Scientist: The target is the plasmid stabilization protein ParE from Pseudomonadota: MVKPWRLTPLAEGNLADIAVWTVDGFGQAQAIHYRDALIARINALAAGVLPHPRPCSVLMQPRSSISRLTYFREGGHYIIMRETDELLEIIGFLHESSNLPDLLEALS

The starting design is a minibinder of 93 residues: MSDEALKEFIFFLGAAKRIILKFKKAGKGSKKSKKKVKKMKKARQRFADAIKKAESDEKIKKLALEAYKVIKDFADEDDLKKLTDALEKFLAQ

Predicted starting complex, target first:
């Protein structure tokens, strides 16, 4: 029922950075809560629960690999992903204040 | 890295931070305590940086153990248990 998902090495690094930032700035309890919210969101996305992620192409001019990426905002971060029938792959977590077109182009 | 590994990473970082802060407060600005605080903070940061940079599993495990070694001796019993439990569960991933 729930599509399997995995994190890329880049996404793992993003989560580690978020974890350090939240522990140091807000404490362990808040860090766990925020991490739980991010994981719960990924599980909901893998299960196809509304609302669905949107194409990254709405943020920039569509190009080959960029046109296959989608995004969903959870808390203070955009979850960037690529979905096939078989797998939901989490590409990265980008801070909401980032220049998303520039960062997404670097990902392609 | 598994969902459980990230959780144990957060637990380890939290326990380490608590140990460092308690030691810093107890030492209250002495040069000896400041030097030890710097060493503990550096070891904690090196472990975190290795995960952020997606270093090899071998290097990550080495730095986790180094951070534990540097910090454990300054923990009270409860914080030591939390630090140890988080390390063991993290390394089991």
């Amino acid at each position: 029922m729930v599509k399997p998902w995995r994190l890329t090495p880049l996404a793992e690094g993003n989560l580690a950075d978020i974890a350090v930032w939240t522990v140091d700035g807000f404490g362990q309890a808040q860090a766990i809560h925020y991490r739980d919210a991010l994981i719960a969101r990924i599980n909901a996305l893998a299960a196809g629960v509304l609302p669905h992620p949107r194409p990254c192409s709405v943020l920039m001019q569509p190009r080959s690999s960029i046109s296959r990426l989608t995004y969903f905002r959870e808390g203070g971060h955009y979850i960037i992903m690529r979905e096939t029938d078989e797998l939901l792959e989490i590409i990265g977590f980008l801070h909401e204040s980032s220049n998303l077109p520039d960062l997404l182009e670097a990902l392609s | 890295m598994s969902d459980e590994a990230l959780k144990e990473f957060i637990f380890f970082l939290g326990a380490a931070k608590r140990i460092i802060l308690k030691f810093k407060k107890a030492g209250k600005g002495s040069k000896k305590s400041k030097k030890k605080v710097k060493k503990m903070k550096k070891a904690r940061q090196r472990f975190a940086d290795a995960i952020k940079k997606a270093e090899s599993d071998e290097k990550i495990k080495k730095l986790a153990l180094e951070a534990y070694k540097v910090i454990k001796d300054f923990a009270d019993e409860d914080d030591l248990k939390k630090l140890t439990d988080a390390l063991e569960k993290f390394l089991a991933q």

Where do they meet?

Colleague: Every structure and outcome here is a computed prediction, with no experimental measurement behind it. The binder's first helix lies along a helical face of ParE. Binder L6, F9, I10, F11 and L13 cover a mostly nonpolar patch that includes target L15, A16, A19, V20, A31 and I32. From the second helix, binder R44 and K52 form salt bridges with target D24 and D17, respectively.

Scientist: Binder L13 rests against target V20. What does L13K do?

Colleague: It is expected to reduce affinity sharply, and the variant has no reliable placement on ParE. Lysine probably brings a charge onto a nonpolar surface, where little compensates for its loss of water.

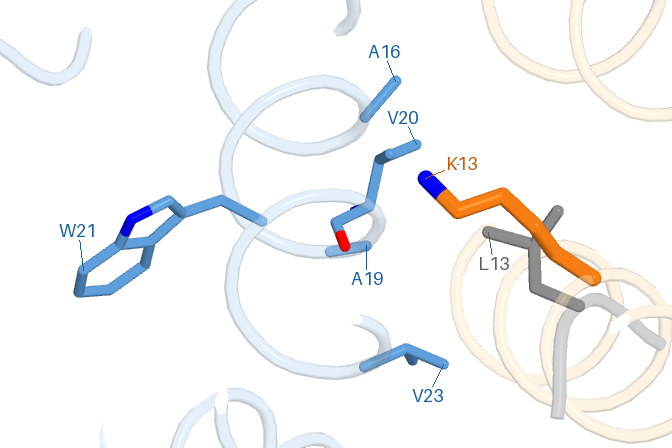
L13K laid onto the earlier pose near target A19, V20 and V23, with the old side chain gray, the new one orange and target residues blue. Here and below, any dashes link polar atoms that lie close in one sampled model; the text goes by what most predictions agree on, which may be fewer bonds.

Scientist: In the second helix, binder I51 touches target A16. What about I51V?

Colleague: Predicted affinity is about the same, so the start remains the running best. The binder adopts a different pose, in which the shorter valine has no consistent target contact. That suggests the contact with target A16 is dispensable.

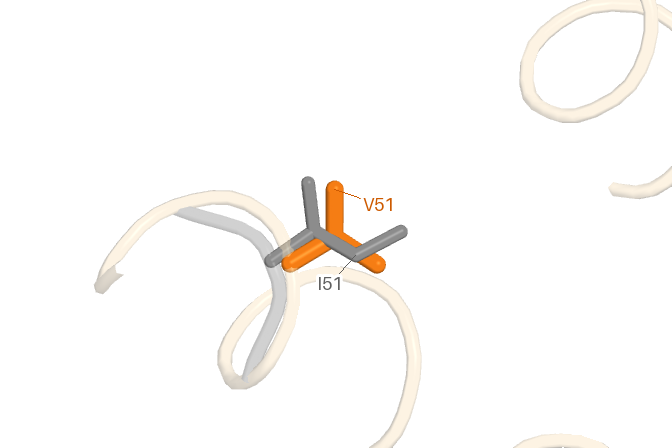
I51V, with the old binder laid onto the new pose and no target residue near enough to draw.

Scientist: Binder K7 lies against target R35, putting like charges together. How does K7D fare?

Colleague: The change is expected to reduce affinity. No dependable pose emerges, so there are no new contacts to read. Aspartate offers the opposite charge, but may be too short to replace the packing of lysine's long side chain.

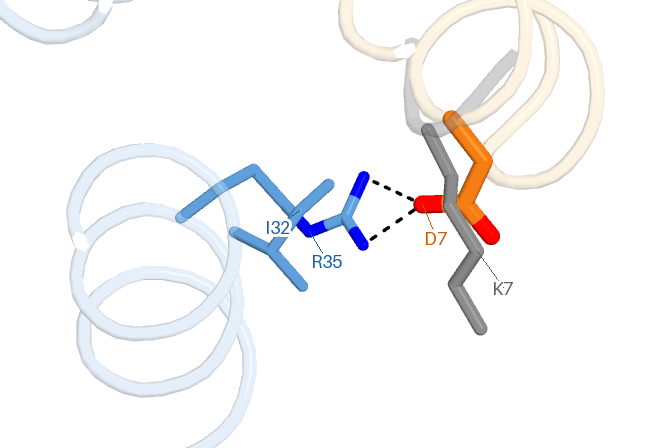
K7D beside target I32 and R35.

Scientist: Binder I10 nestles among target A19, A31, I32 and R35. What happens with I10N?

Colleague: A large reduction in affinity is expected, and the binding arrangement becomes uncertain. Asparagine is similar in size, but its amide needs hydrogen bond partners that this largely nonpolar hollow probably cannot supply.

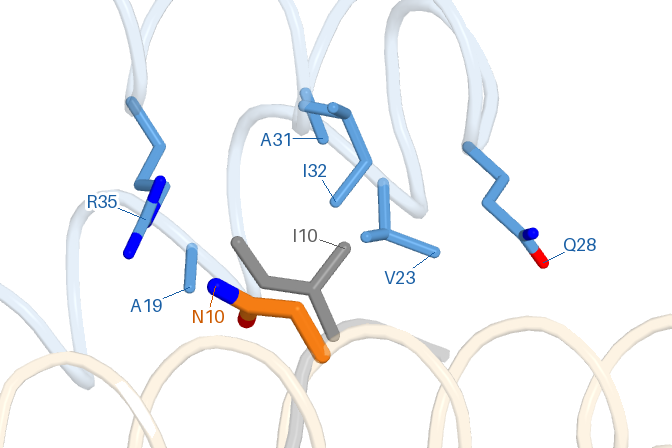
I10N laid onto the earlier pose, among target A19, A31, I32 and R35.

Scientist: Binder G14 only grazes target V23 and Q28. And G14I?

Colleague: That is expected to reduce affinity, leaving no trustworthy pose. Having no side chain may be what lets glycine bring the helices close together.

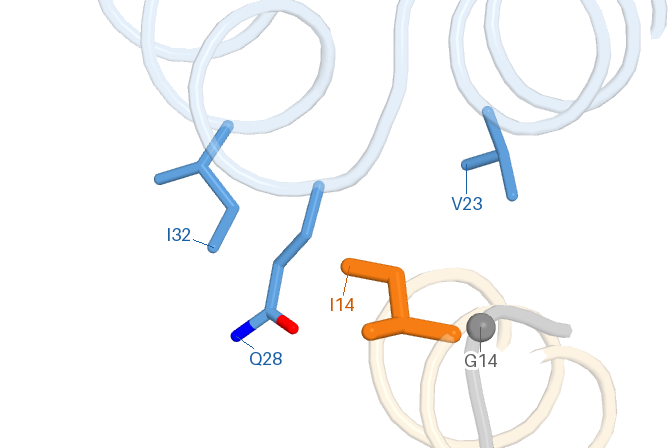
G14I near target V23, Q28 and I32.

Scientist: Binder A48 just brushes target V20. What comes of A48W?

Colleague: Predicted affinity falls steeply, and the binder cannot be placed with confidence. The tryptophan ring is probably too large for the gap. A light contact need not mean there is spare room.

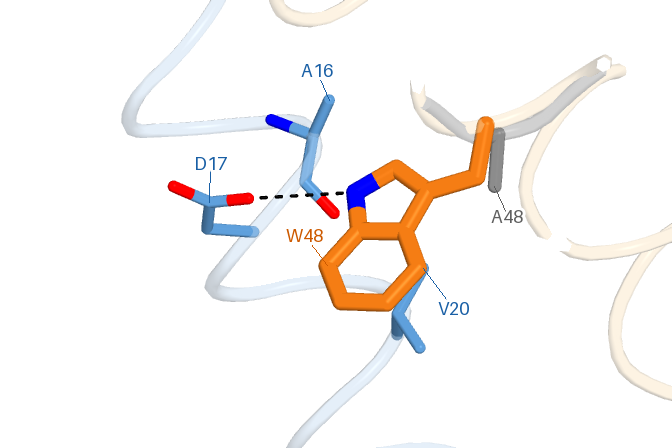
A48W facing target A16, D17 and V20.

Scientist: Back at binder K7, alongside target R35, what does K7W give?

Colleague: It is expected to reduce affinity greatly. Without a settled pose the cause is uncertain, but a rigid, bulky ring may fit poorly where a flexible chain can lie along the target's arginine.

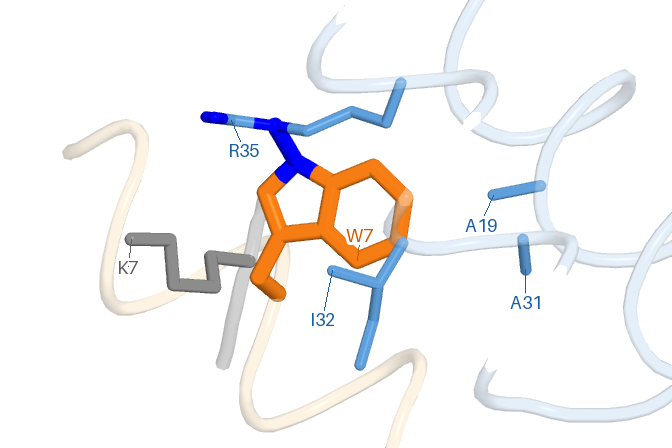
K7W near target A19, A31, I32 and R35.

Scientist: What about G14V, at the binder glycine that skims target V23 and Q28?

Colleague: Valine is also expected to reduce affinity, with no clear placement. Both it and isoleucine branch next to the backbone, so crowding is a plausible shared cause.

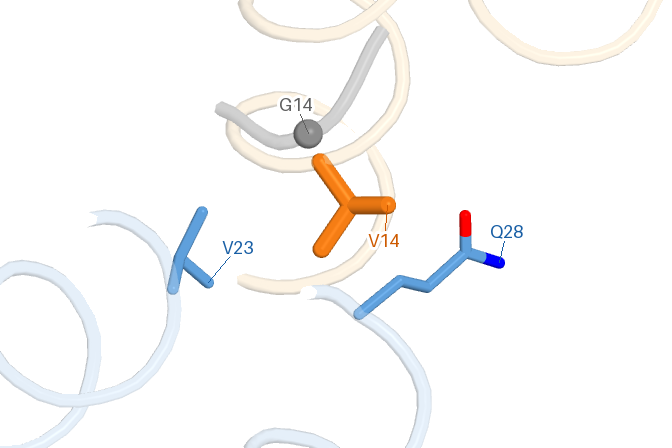
G14V beside target V23 and Q28.

Scientist: Binder I51 contacts target A16, while binder K52 lies against target D17 and forms a salt bridge with it. What if I51W and K52Y come together?

Colleague: The pair is expected to reduce affinity, so the start is still the running best. The pose is unresolved. Added bulk or the loss of lysine's charge could be responsible, and this variant cannot separate the changes.

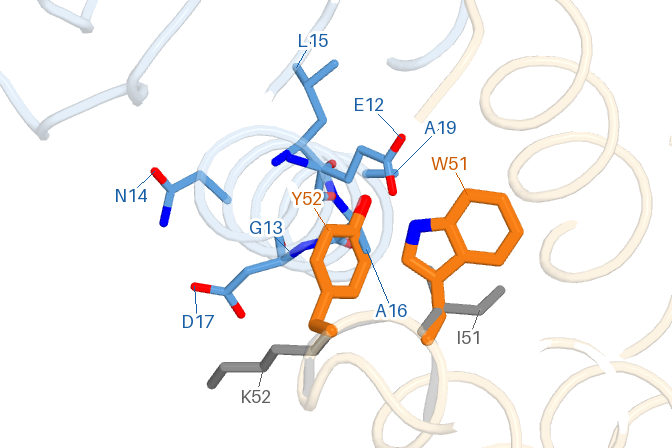
I51W and K52Y laid onto the earlier pose, near target E12, G13, A16 and D17.

Scientist: Binder F9 covers target A16, A19 and V20. How does F9V compare?

Colleague: It is expected to enhance affinity and becomes the running best. Valine itself makes no lasting target contact, but binder L6 trades target R35 for A16 and A19, and binder I10 reaches target Q28. Packing is lost between binder K17 and target D24, and between binder I51 and target A16. Removing the ring may let its neighbours settle more comfortably, though the contacts alone do not explain the gain.

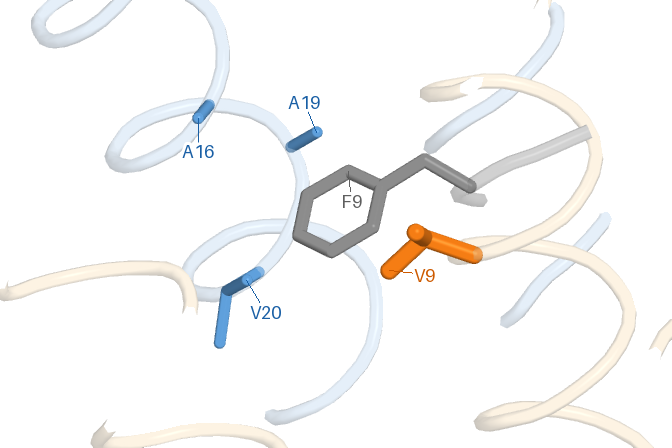
F9V opposite target A16, A19 and V20.

Scientist: With binder V9 carried forward, what do K7R and F11Q do together? The lysine lies along target R35, and the phenylalanine against target Q28 and I32.

Colleague: Affinity is expected to stay much the same, and neither change is kept. Binder R7 touches target I32 and R35 and forms a salt bridge with target D36, though it remains near the like charge of R35. Binder Q11 makes a hydrogen bond to target Q28, while binder L6 loses target A19. The new polar contacts may merely offset the lost packing.

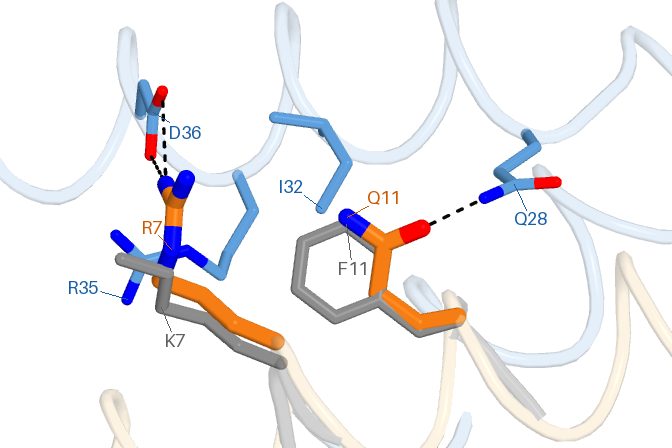
K7R and F11Q with target Q28, I32, R35 and D36.

Scientist: Binder I10 now touches target A19, V23, Q28, A31, I32 and R35. What does I10L do?

Colleague: The swap is expected to reduce affinity. Leucine meets target A19, V20 and V23, leaving the stretch from Q28 to R35. Binder L6 returns to target R35 and loses L15, A16 and A19, while binder K7 gains a salt bridge with target D36. Both side chains are nonpolar and equal in size, so isoleucine's shape probably matters.

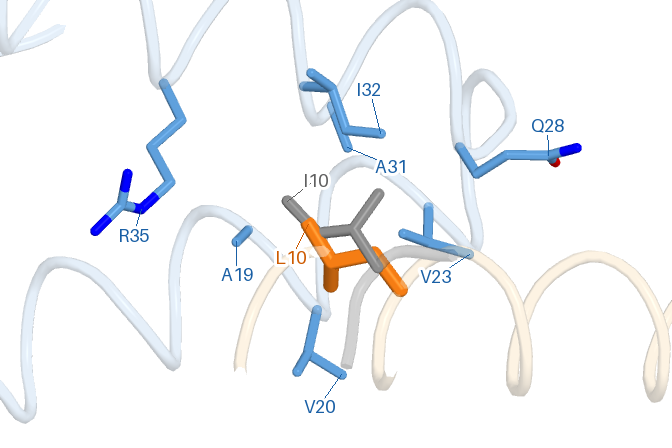
I10L among target A19, V20, V23, Q28, A31, I32 and R35.

Scientist: Binder R44 forms a salt bridge with target D24. And R44H?

Colleague: Reduced affinity is expected. Histidine keeps no stable contact with the target. Shorter and mostly uncharged, it probably cannot stand in for arginine opposite the aspartate.

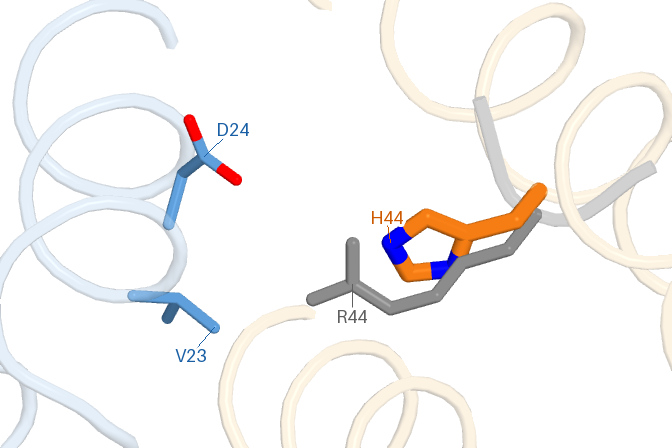
R44H near target V23 and D24.

Scientist: In the running best, binder I51 leans on target V20. What follows from I51A?

Colleague: This is expected to enhance affinity, and it joins F9V in the running best. Alanine only brushes target A16, while binder A48 now sits against target V20. Less bulk may let the second helix settle closer. The earlier I51V removes less and has binder F9 present, which might explain its neutral result.

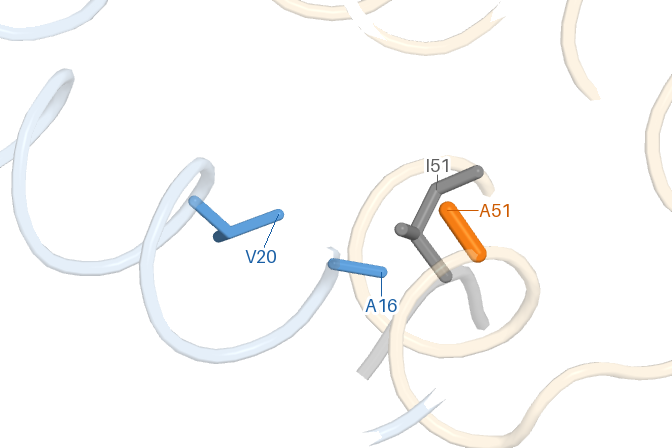
I51A beside target A16 and V20.

Scientist: Binder L13 still rests on target V20. What about L13P?

Colleague: It is expected to reduce affinity severely, and no credible pose remains. Proline lacks the backbone hydrogen a helix needs, so it probably distorts the first helix as well as removing leucine's packing.

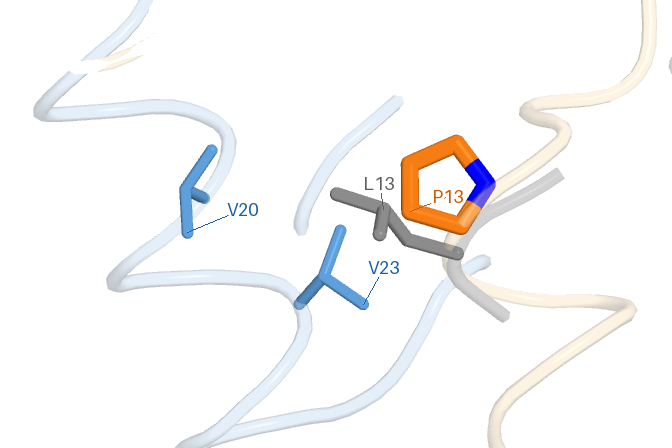
L13P laid onto the earlier pose, near target V20 and V23.

Scientist: Binder D3 touches target I39 and has both a salt bridge and a backbone hydrogen bond with target R35. How does D3M fare?

Colleague: Expected affinity is essentially unchanged, so the running best stands. Methionine keeps the backbone bond and lies against target L15, R35 and I39. That packing seems to balance the lost salt bridge.

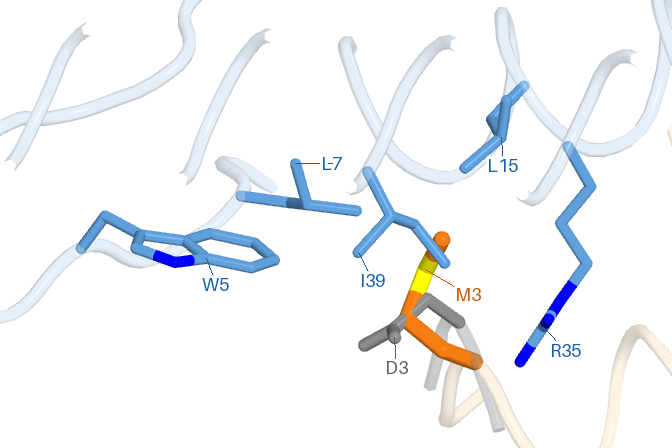
D3M with target W5, L7, L15, R35 and I39.

Scientist: What about D3M together with V9F? Binder D3 has those contacts with target R35 and I39, while binder V9 has no regular partner.

Colleague: The combination is expected to enhance affinity greatly and becomes the running best. Binder M3 meets target L7, L15 and I39 and keeps its backbone bond, while binder F9 again covers target A16, A19 and V20. Binder L6 moves from target A16 and A19 to R35. Binder K17 gains packing against target D24, binder A54 reaches target P9, and the charge of binder K7 is no longer close to target R35.

Since D3M alone makes little difference, restoring phenylalanine matters here, though it may need the methionine. Yet F9V is favored in the starting design. Perhaps the ring fits better once binder position 51 is small and position 3 is nonpolar.

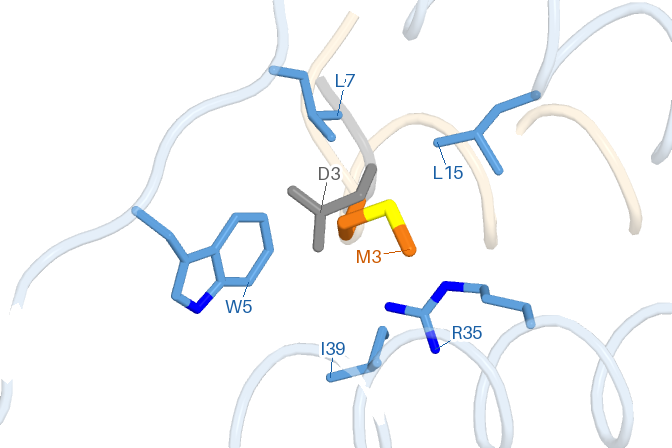
D3M in the paired variant, with target W5, L7, L15, R35 and I39.

Scientist: Which design is best overall?

Colleague: That one, which differs from the start only by D3M and I51A. Its interface is confidently modelled, and its predicted affinity is far higher than the start's. Its sequence is: MSMEALKEFIFFLGAAKRIILKFKKAGKGSKKSKKKVKKMKKARQRFADAAKKAESDEKIKKLALEAYKVIKDFADEDDLKKLTDALEKFLAQ

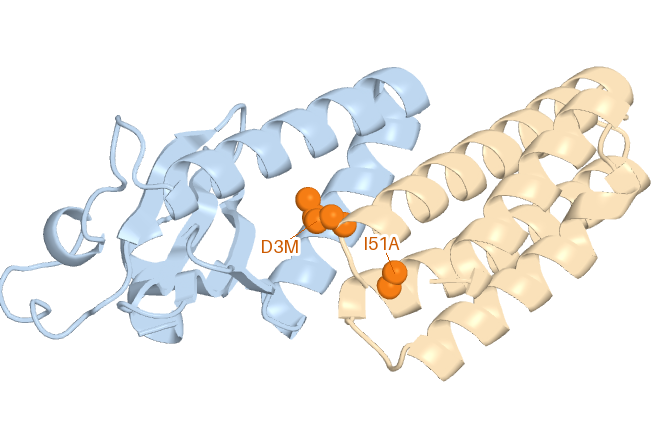
The whole final complex, with the target pale blue, the binder pale orange and the changed binder side chains, M3 and A51, as orange spheres.

Scientist: So what does ParE want from a binder?

Colleague: The predictions favor a closely fitted nonpolar face on the first helix. Binder position 10 suits isoleucine, spanning target A19, V23, A31 and I32, and binder position 13 suits leucine against target V20. Phenylalanine at binder position 9 is favored when accompanied by methionine at 3 and alanine at 51, so these positions are best judged together.

Around that core, they favor small binder residues at 14, 48 and 51, a long, flexible side chain such as lysine at 7, and arginine at 44 opposite target D24. Binder K52 pairs with target D17, though no variant isolates its contribution. They disfavor polar or charged replacements at binder 10 and 13, proline within the first helix, aspartate or tryptophan at 7, and added bulk where the binder's helices approach the target closely.